Researcher: The target is a cell wall surface anchor family domain protein from Clostridioides difficile, possibly just one domain of it, and the binder is a nanobody.

Target sequence: MKNLSKKAVILSLSLVVVSPLVHKINAQDIEKNREVRYETRKANNLENMTMEEAFPDENFRKVICDKLSILDDGNPIGISQKAIIESTKGLTLGSKSIKNLSGINYFIGLENFSCRGNNLTSLDLSSNINLKELYCNENQLTSLDLSNNRELTTLHCGENNLTT

Starting nanobody: QVQLQESGGGLVQAGGSLRLSCAASGTLVSKNVMGWYRQAPGKQREWVAGITTDGDPAYADFVKGRFTISRDNAKNTVFLQMNSLKPEDTAVYYCNRIIAGSRGQLGPWGKGTQVTVSS

Folding the sequences together gives this model.
């Protein structure tokens, strides 16, 4: 009986492969630069995105703008803001009525994350490979895939809808 | 009124070190994202480093681990430790309390502090 087990975490692995090829790009684009820029922004290029495009959830965006002193004025995110986002190690988003954490993928340096007490039904942390502490309790998550979060040492995921 | 006073610049040989200070008044460095910028003659002012209200640092790519931003909240002061200095680091260095989006509206600028790195 020596076995201080922990990590007794219910994990549900679901793999959804999404193909982005949906529409032909019109030649009106000056030699097709418009769609390439759009695809690049979606993949990993914050510098050409507005805050609204990078963080669609208004409540999430408001916390990020406040924490990082970024104006949500419709202008593209600058190089300093991108560097700050990518270098941020800790985020606390507790009780902010957040429904959608799209944009969390840009926080590639994140080590400590709390989204406790929000309205999340899904949570994609596959890009947050440095994550060490996660507090996602008190949401409505039905699954939680942490297969890419191999440095995780603290997990609080209670009070969700995870399958037993 | 927010005022920013940079100091600690000087003349140093390549490979040397300097520590810059930014004393703030009229605002708290602990409650703002603070940054260092530099401007070389004939060039645009460029961002060097930033520090969030939680103390998370960020750096421009050209820093490459040579500089460290920090702050002392009790002294209301931000620092930039610059090691392994190169002639291309020669510039006037400024601090600022606000990092706006692409609009570039930053708070008031101080007079800056000159850093000169001889080869």

Where is the site?

Modeller: It spans helical target residues, including Lys67, Leu68, Ser80, Ala83 and Ile84, and loops at Ser69 to Leu71 and Thr88 to Lys89. Numbering is sequential along each chain, with no antibody scheme. All structures and outcomes here are computed, not measured.

The nanobody's Val33 in CDR1 rests on target Leu68 and Ser69, and framework Trp47 on Ser80 and Ala83. In CDR2, Asp54 forms a salt bridge with target Lys67, Asp56 meets Thr88 and Lys89, and Ala58 covers Ala83 and Ile84. In CDR3, Ala100 lies against target Leu71. Every edit is to the nanobody, and each mutant is compared with the template, the best design so far.

Researcher: How do K31L, P57I and R103G alter recognition?

Modeller: Predicted recognition worsens sharply. Lys31 and Arg103 have no steady target contact, and Pro57 only grazes target Ser87. The mutant has no reliable pose, which those sparse contacts don't explain.

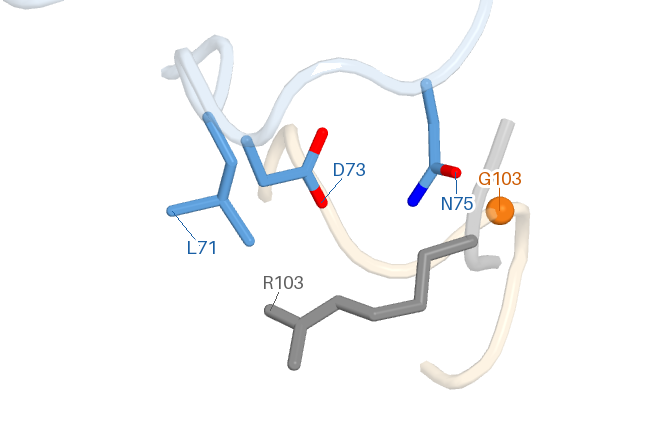
R103G overlaid on the template's pose, old side chain gray and new orange, with target Leu71, Asp73 and Asn75 in blue. Dashes in these pictures mark polar contacts in a single prediction; the description keeps to bonds found in a majority of the models.

Researcher: Would T52D with G101K mature affinity?

Modeller: No, predicted affinity erodes badly, and no clear pose remains. Thr52 brushes target Leu68 and Ile84, while Gly101 brushes Leu71, Pro76 and Gln81. Both edits put charge beside nonpolar groups, which may be costly.

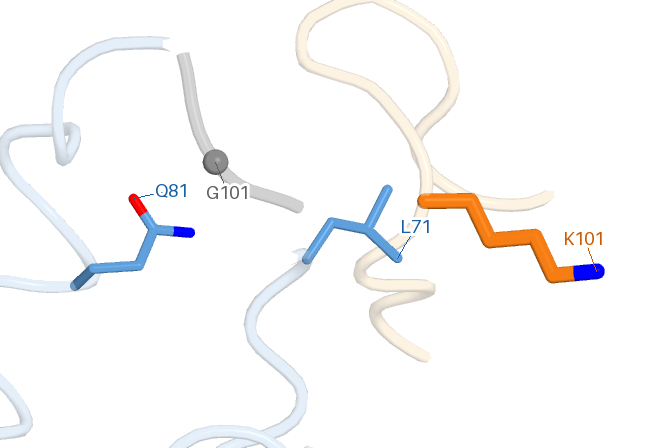
G101K overlaid on the template's pose, with target Leu71 and Gln81.

Researcher: Would the P57K, S102R, L106P mutant bind less well?

Modeller: No, it is predicted to bind better, and becomes the template. Ser102 only skims target Asn75, whereas the longer Arg102 packs against Pro76. Lys57 grazes target Ser87 as proline did, and position 106 still lacks steady contact. Arginine's reach may help, but it isn't tested alone.

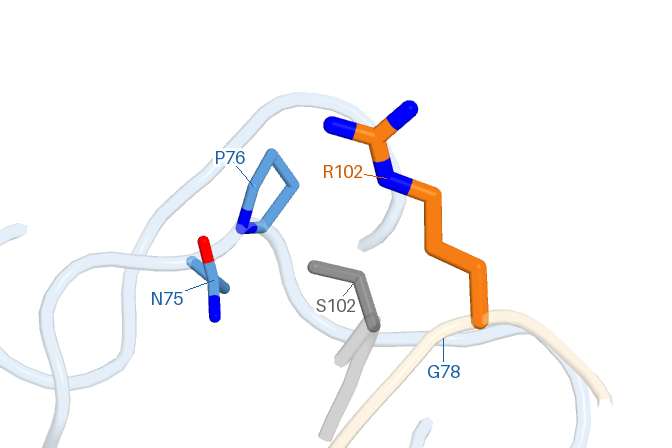
S102R with target Asn75, Pro76 and Gly78.

Researcher: Is A58L, I98L and G101D better, worse or a tie?

Modeller: Far worse in the prediction, with no dependable pose. Ala58 and Ile98 both rest on target Ile84, and Gly101 skims Gly78 and Gln81. Leucine may be too large at 58, or aspartate may restrict a turn that needs glycine.

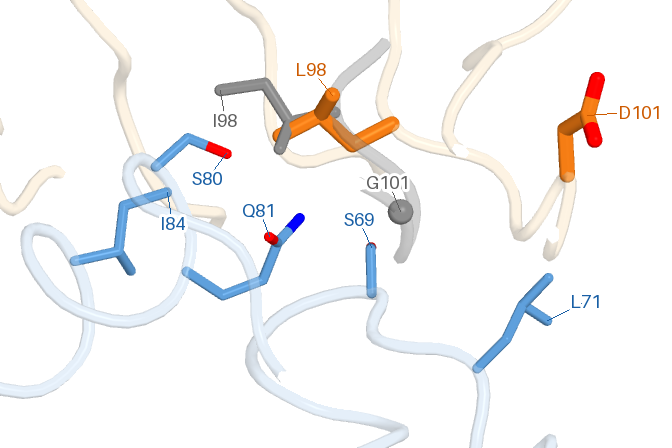
I98L and G101D overlaid on the template's pose, with target Ser69, Gln81 and Ile84.

Researcher: Do T52A, D56N and G101Y compromise binding?

Modeller: Yes, severely, according to the model, which can't place this mutant. Asp56 packs against target Thr88 and Lys89 and hydrogen-bonds to the Lys89 backbone. Asparagine removes its charge, alanine trims Thr52 beside target Leu68 and Ile84, and tyrosine adds a ring at Gly101. Any could be responsible.

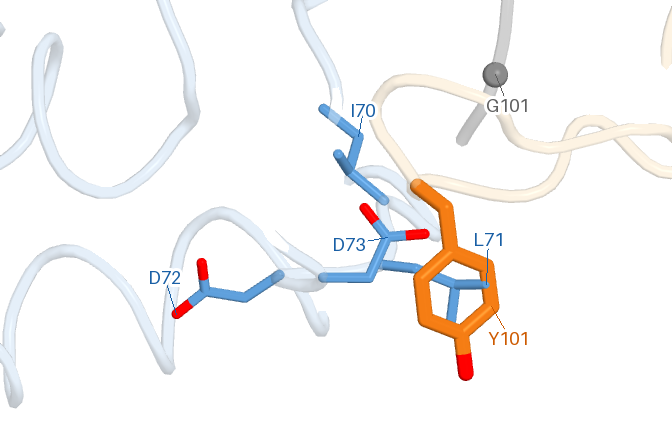
G101Y overlaid on the template's pose, with target Ile70, Leu71, Asp72 and Asp73.

Researcher: What do V33N and I99F do to recognition?

Modeller: Modelled recognition falls steeply, leaving no trustworthy pose. Val33 sits on target Leu68 and Ser69, and Ile99 on Leu71. A polar amide may suit the first leucine poorly, and a rigid ring may crowd the second.

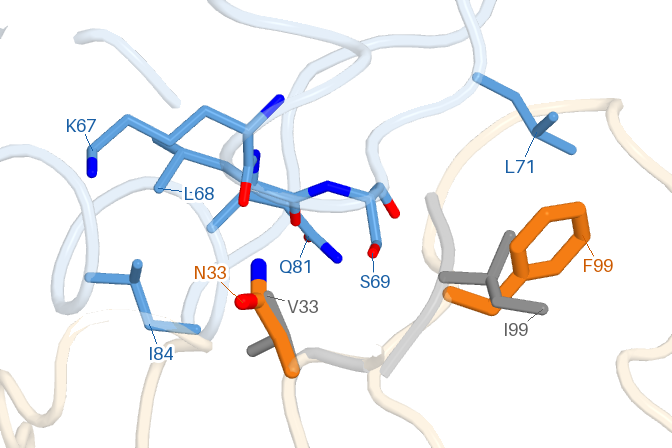
V33N and I99F overlaid on the template's pose, with target Leu68, Ser69 and Leu71.

Researcher: Are D56E, I99S and A100G affinity-maturing?

Modeller: No, expected affinity drops heavily, and the pose is uncertain. Glutamate lengthens Asp56, possibly misplacing its bond to the target's Lys89 backbone. The other edits strip nonpolar carbon from Ile99 and Ala100, which here lie on target Leu71 and Ile70 respectively.

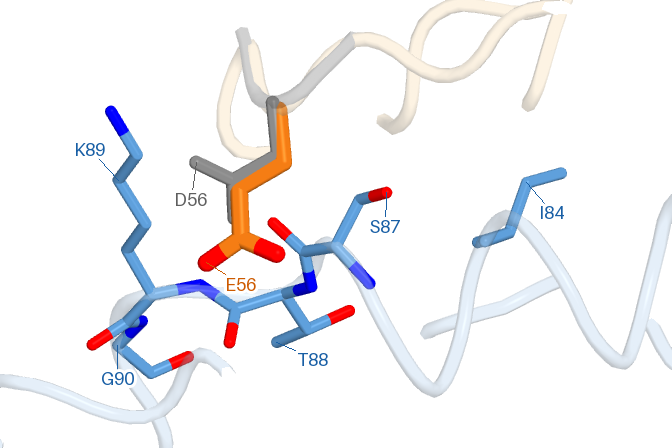
D56E overlaid on the template's pose, with target Thr88, Lys89 and Gly90.

Researcher: Would K31L, R102S and G107E weaken binding?

Modeller: Yes, the mutant is predicted to bind less well. Ser102 gives up arginine's contact with target Pro76, Leu31 gains only a light touch on Ser69, and position 107 stays without steady contact. The pose shifts too: Asp56 loses its packing and hydrogen bond with target Lys89, and Ile98 leaves Ile84. The cost may therefore arise far from the edits.

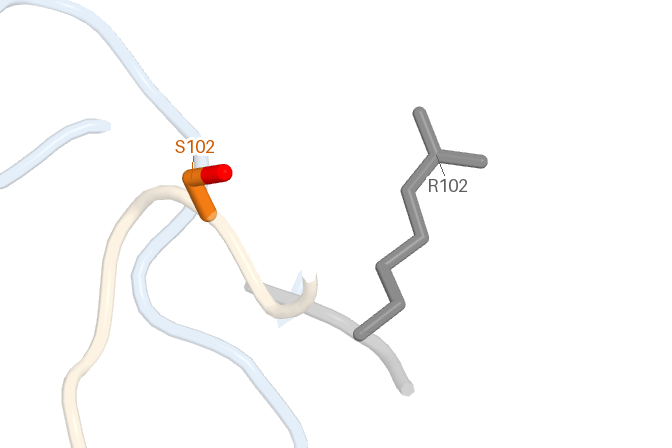
R102S, with the old binder overlaid on the new pose and no target residue close enough to draw.

Researcher: How would you tag I98L, I99G and R103S?

Modeller: Better, as predicted binding goes, so this is the new template. The pose shifts, and Ser103 hydrogen-bonds to target Asn75, where arginine had no steady contact. Packing actually lightens: Leu98 only brushes target Ser69, Ser80 and Ile84, and Gly99 brushes Ser69 and Leu71. The new bond or a reseated CDR3 may outweigh that.

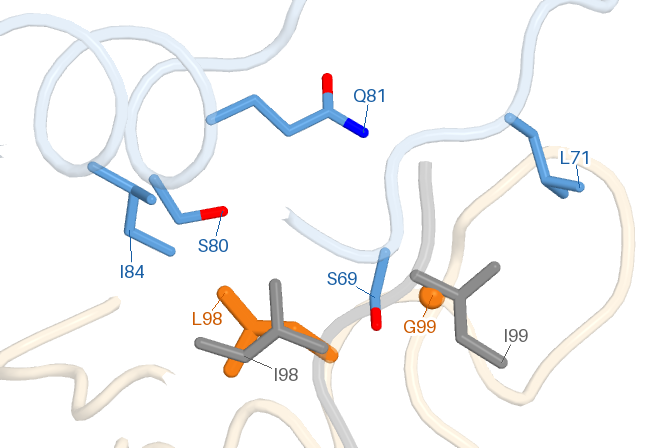
I98L and I99G with target Ser69, Leu71, Ser80 and Ile84.

Researcher: Is binding compromised by T53I, A58L and S103I?

Modeller: Yes, heavily in the prediction, with no convincing pose. Isoleucine lacks the hydroxyl Ser103 offers target Asn75, and leucine again enlarges Ala58 against Ala83 and Ile84. Thr53 only skims target Lys67, so its part is unclear.

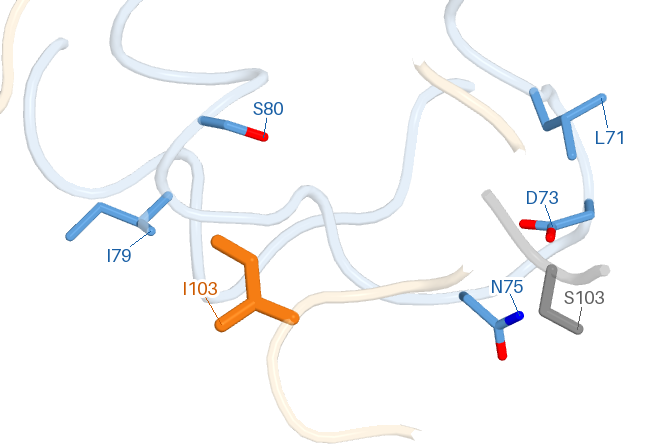
S103I overlaid on the template's pose, with target Leu71, Asp73 and Asn75.

Researcher: How does recognition change with A58V, G99I and S103G?

Modeller: It is predicted to worsen greatly, and no pose is dependable. Even valine's branch may crowd target Ala83 and Ile84. Glycine removes the Ser103 side chain beside target Asn75, while isoleucine restores bulk near Ser69 and Leu71.

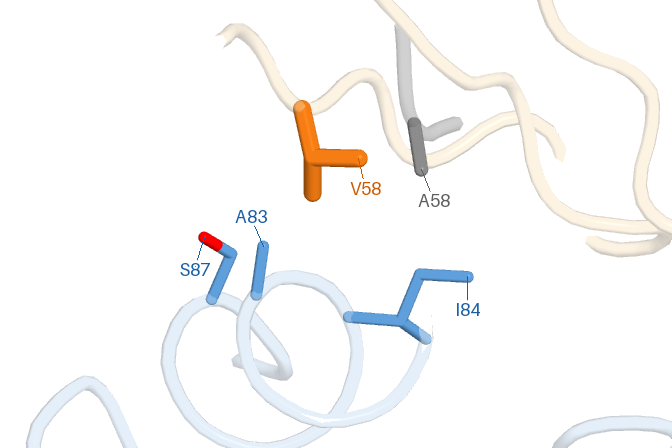
A58V with target Ala83, Ile84 and Ser87.

Researcher: Would D56G, A58F and Y59L count as maturation?

Modeller: No, computed affinity erodes sharply, without a clear pose. Glycine deletes the Asp56 side chain that meets target Thr88 and Lys89, and phenylalanine puts a ring where a methyl fits against Ala83 and Ile84. Tyr59 only grazes target Ala83, making it a less obvious suspect.

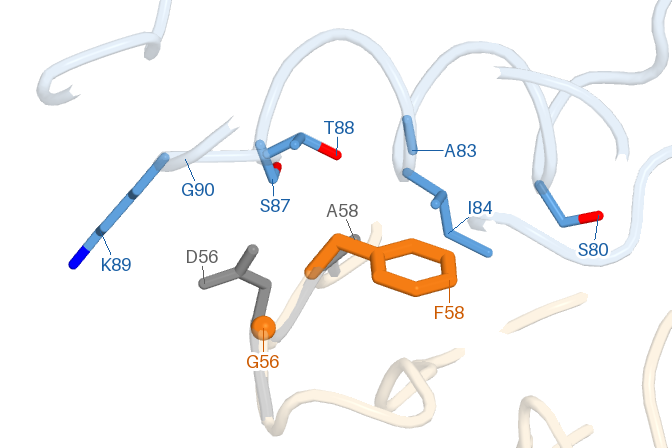
A58F and D56G overlaid on the template's pose, with target Ala83, Ile84, Thr88 and Lys89.

Researcher: Would the A58D, L98F, G101S mutant bind less well?

Modeller: Yes, it is expected to bind far less well, and can't be placed reliably. Aspartate brings charge to the nonpolar target pair Ala83 and Ile84, which is probably unfavorable. Phenylalanine enlarges Leu98 near that same isoleucine, and serine reduces the flexibility of Gly101 beside target Leu71.

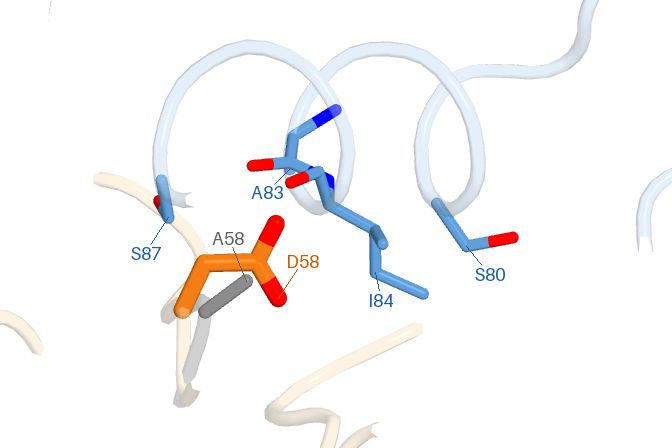
A58D overlaid on the template's pose, with target Ser80, Ala83, Ile84 and Ser87.

Researcher: Better, worse or tie for Y59I, L98V and S103G?

Modeller: Far worse, by prediction. Ile59 loses tyrosine's light touch on target Ala83, and Gly103 merely skims Asp73 and Asn75 in place of the hydrogen bond. Val98 packs on target Ile84 more fully than leucine does, so closer packing there doesn't guarantee a better design.

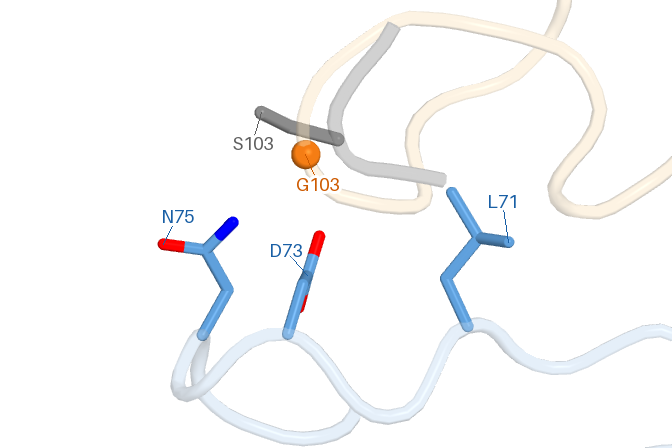
S103G with target Leu71, Asp73 and Asn75.

Researcher: Do G99I, S103R and G107E compromise binding?

Modeller: No, predicted binding about matches the template, which stays. Arg103 loses the bond to target Asn75, but Ile99 packs against Leu71 and its backbone hydrogen-bonds to Gln81. Position 107 still has no steady contact. Gain and loss may cancel, and the Asn75 bond seems dispensable in this combination.

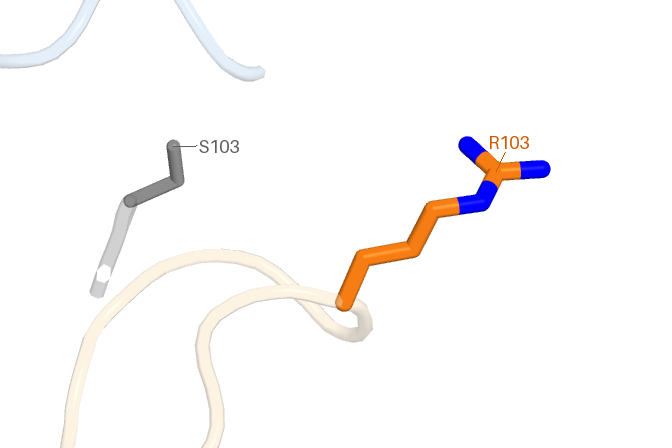
S103R, with the old binder overlaid on the new pose and no target residue close enough to draw.

Researcher: How do D56N, R102S and S103N affect recognition?

Modeller: Modelled recognition worsens greatly, and the pose shifts. Asn56 keeps the packing on target Thr88 and bonds to the Lys89 and Gly90 backbones, but no longer packs on Lys89. Asn103 loses target Asn75. Position 102 has no steady contact before or after, as Arg102 is already off target Pro76 in this template. Losing aspartate's charge near a lysine could contribute.

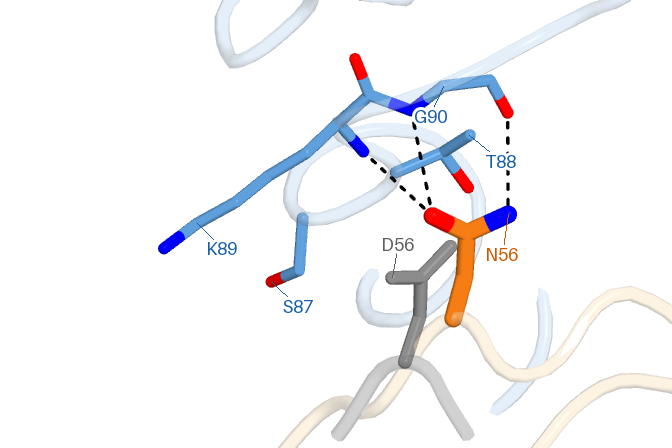
D56N with target Ser87, Thr88, Lys89 and Gly90.

Researcher: Would K57I, L98I and S103G mature affinity?

Modeller: No, predicted affinity falls steeply, with no credible pose. Lys57 and Leu98 touch the target only lightly, including at Ser87 and Ile84 respectively, while Ser103 holds the Asn75 bond. Every mutant with glycine at 103 so far fares badly, though always alongside other edits.

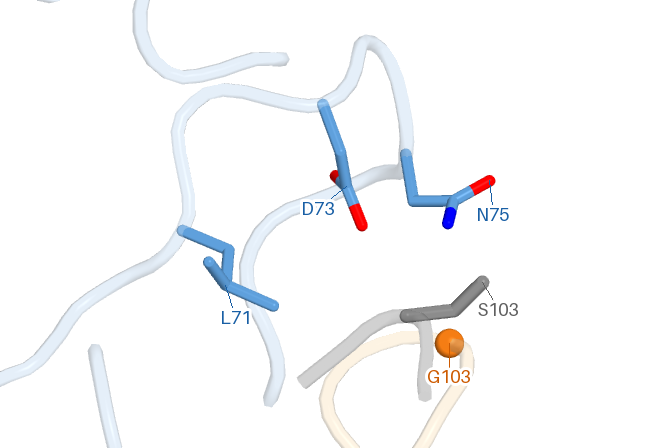
S103G overlaid on the template's pose, with target Leu71, Asp73 and Asn75.

Researcher: Would the G99I, G104S mutant bind less well?

Modeller: No, it is predicted to bind better, and becomes the template. Ile99 only brushes target Ser69 and Leu71, as glycine did, and Ser104 loses glycine's light contact with Leu71 and Gln81. The gains are nearby: the backbones of Leu98 and Ala100 hydrogen-bond to target Ser69, and Ala100 packs against Ile70. Replacing these glycines may settle CDR3 into a better-fitting shape.

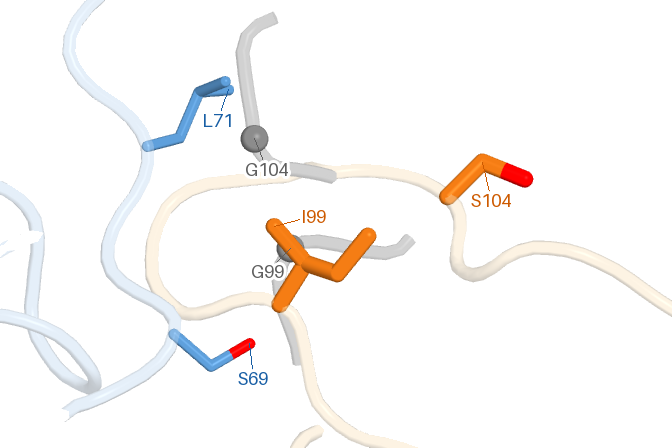
G99I and G104S with target Ser69 and Leu71.

Researcher: Which design is best overall?

Modeller: That last mutant. It carries P57K, I98L, S102R, R103S, G104S and L106P, with position 99 back to isoleucine. Its predicted binding is far better than the start's, and its modelled interface is moderately confident.

Final nanobody: QVQLQESGGGLVQAGGSLRLSCAASGTLVSKNVMGWYRQAPGKQREWVAGITTDGDKAYADFVKGRFTISRDNAKNTVFLQMNSLKPEDTAVYYCNRLIAGRSSQPGPWGKGTQVTVSS

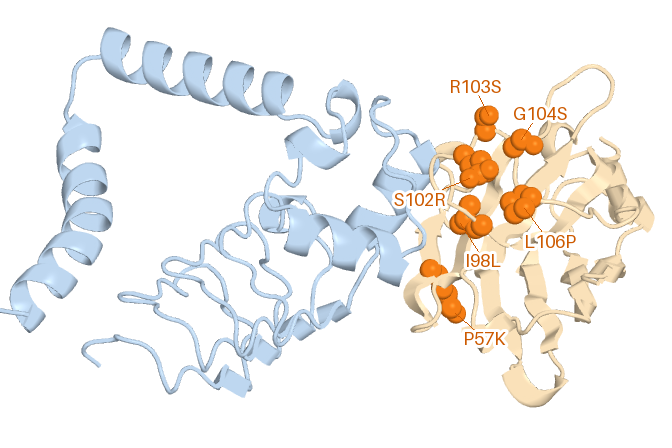
The whole final complex, target pale blue and binder pale orange, with side chains that differ from the start as orange spheres.

Researcher: So what does this target want from a binder?

Modeller: The predictions favor compact nonpolar contacts supported by backbone hydrogen bonds. Nanobody Val33 covers target Leu68 and Ser69, aromatic Trp47 covers Ile79, Ser80 and Ala83, and small Ala58 fits Ala83 and Ile84. Short, acidic Asp56 suits target Thr88 and Lys89.

In CDR3, aliphatic Leu98 packs against target Ile84 and bonds through its backbone to Ser69. Little Ala100 pairs its backbone with those of target Ser69 and Leu71 while resting on Ile70, Ser80 and Gln81. Serine at 103 is favored, though its bond to target Asn75 isn't among the final design's main contacts.

The predictions argue against bulk or charge at nanobody position 58, replacing Asp56 or Gly101, and glycine at 103. Since every mutant combines edits, these are recurring patterns rather than isolated effects.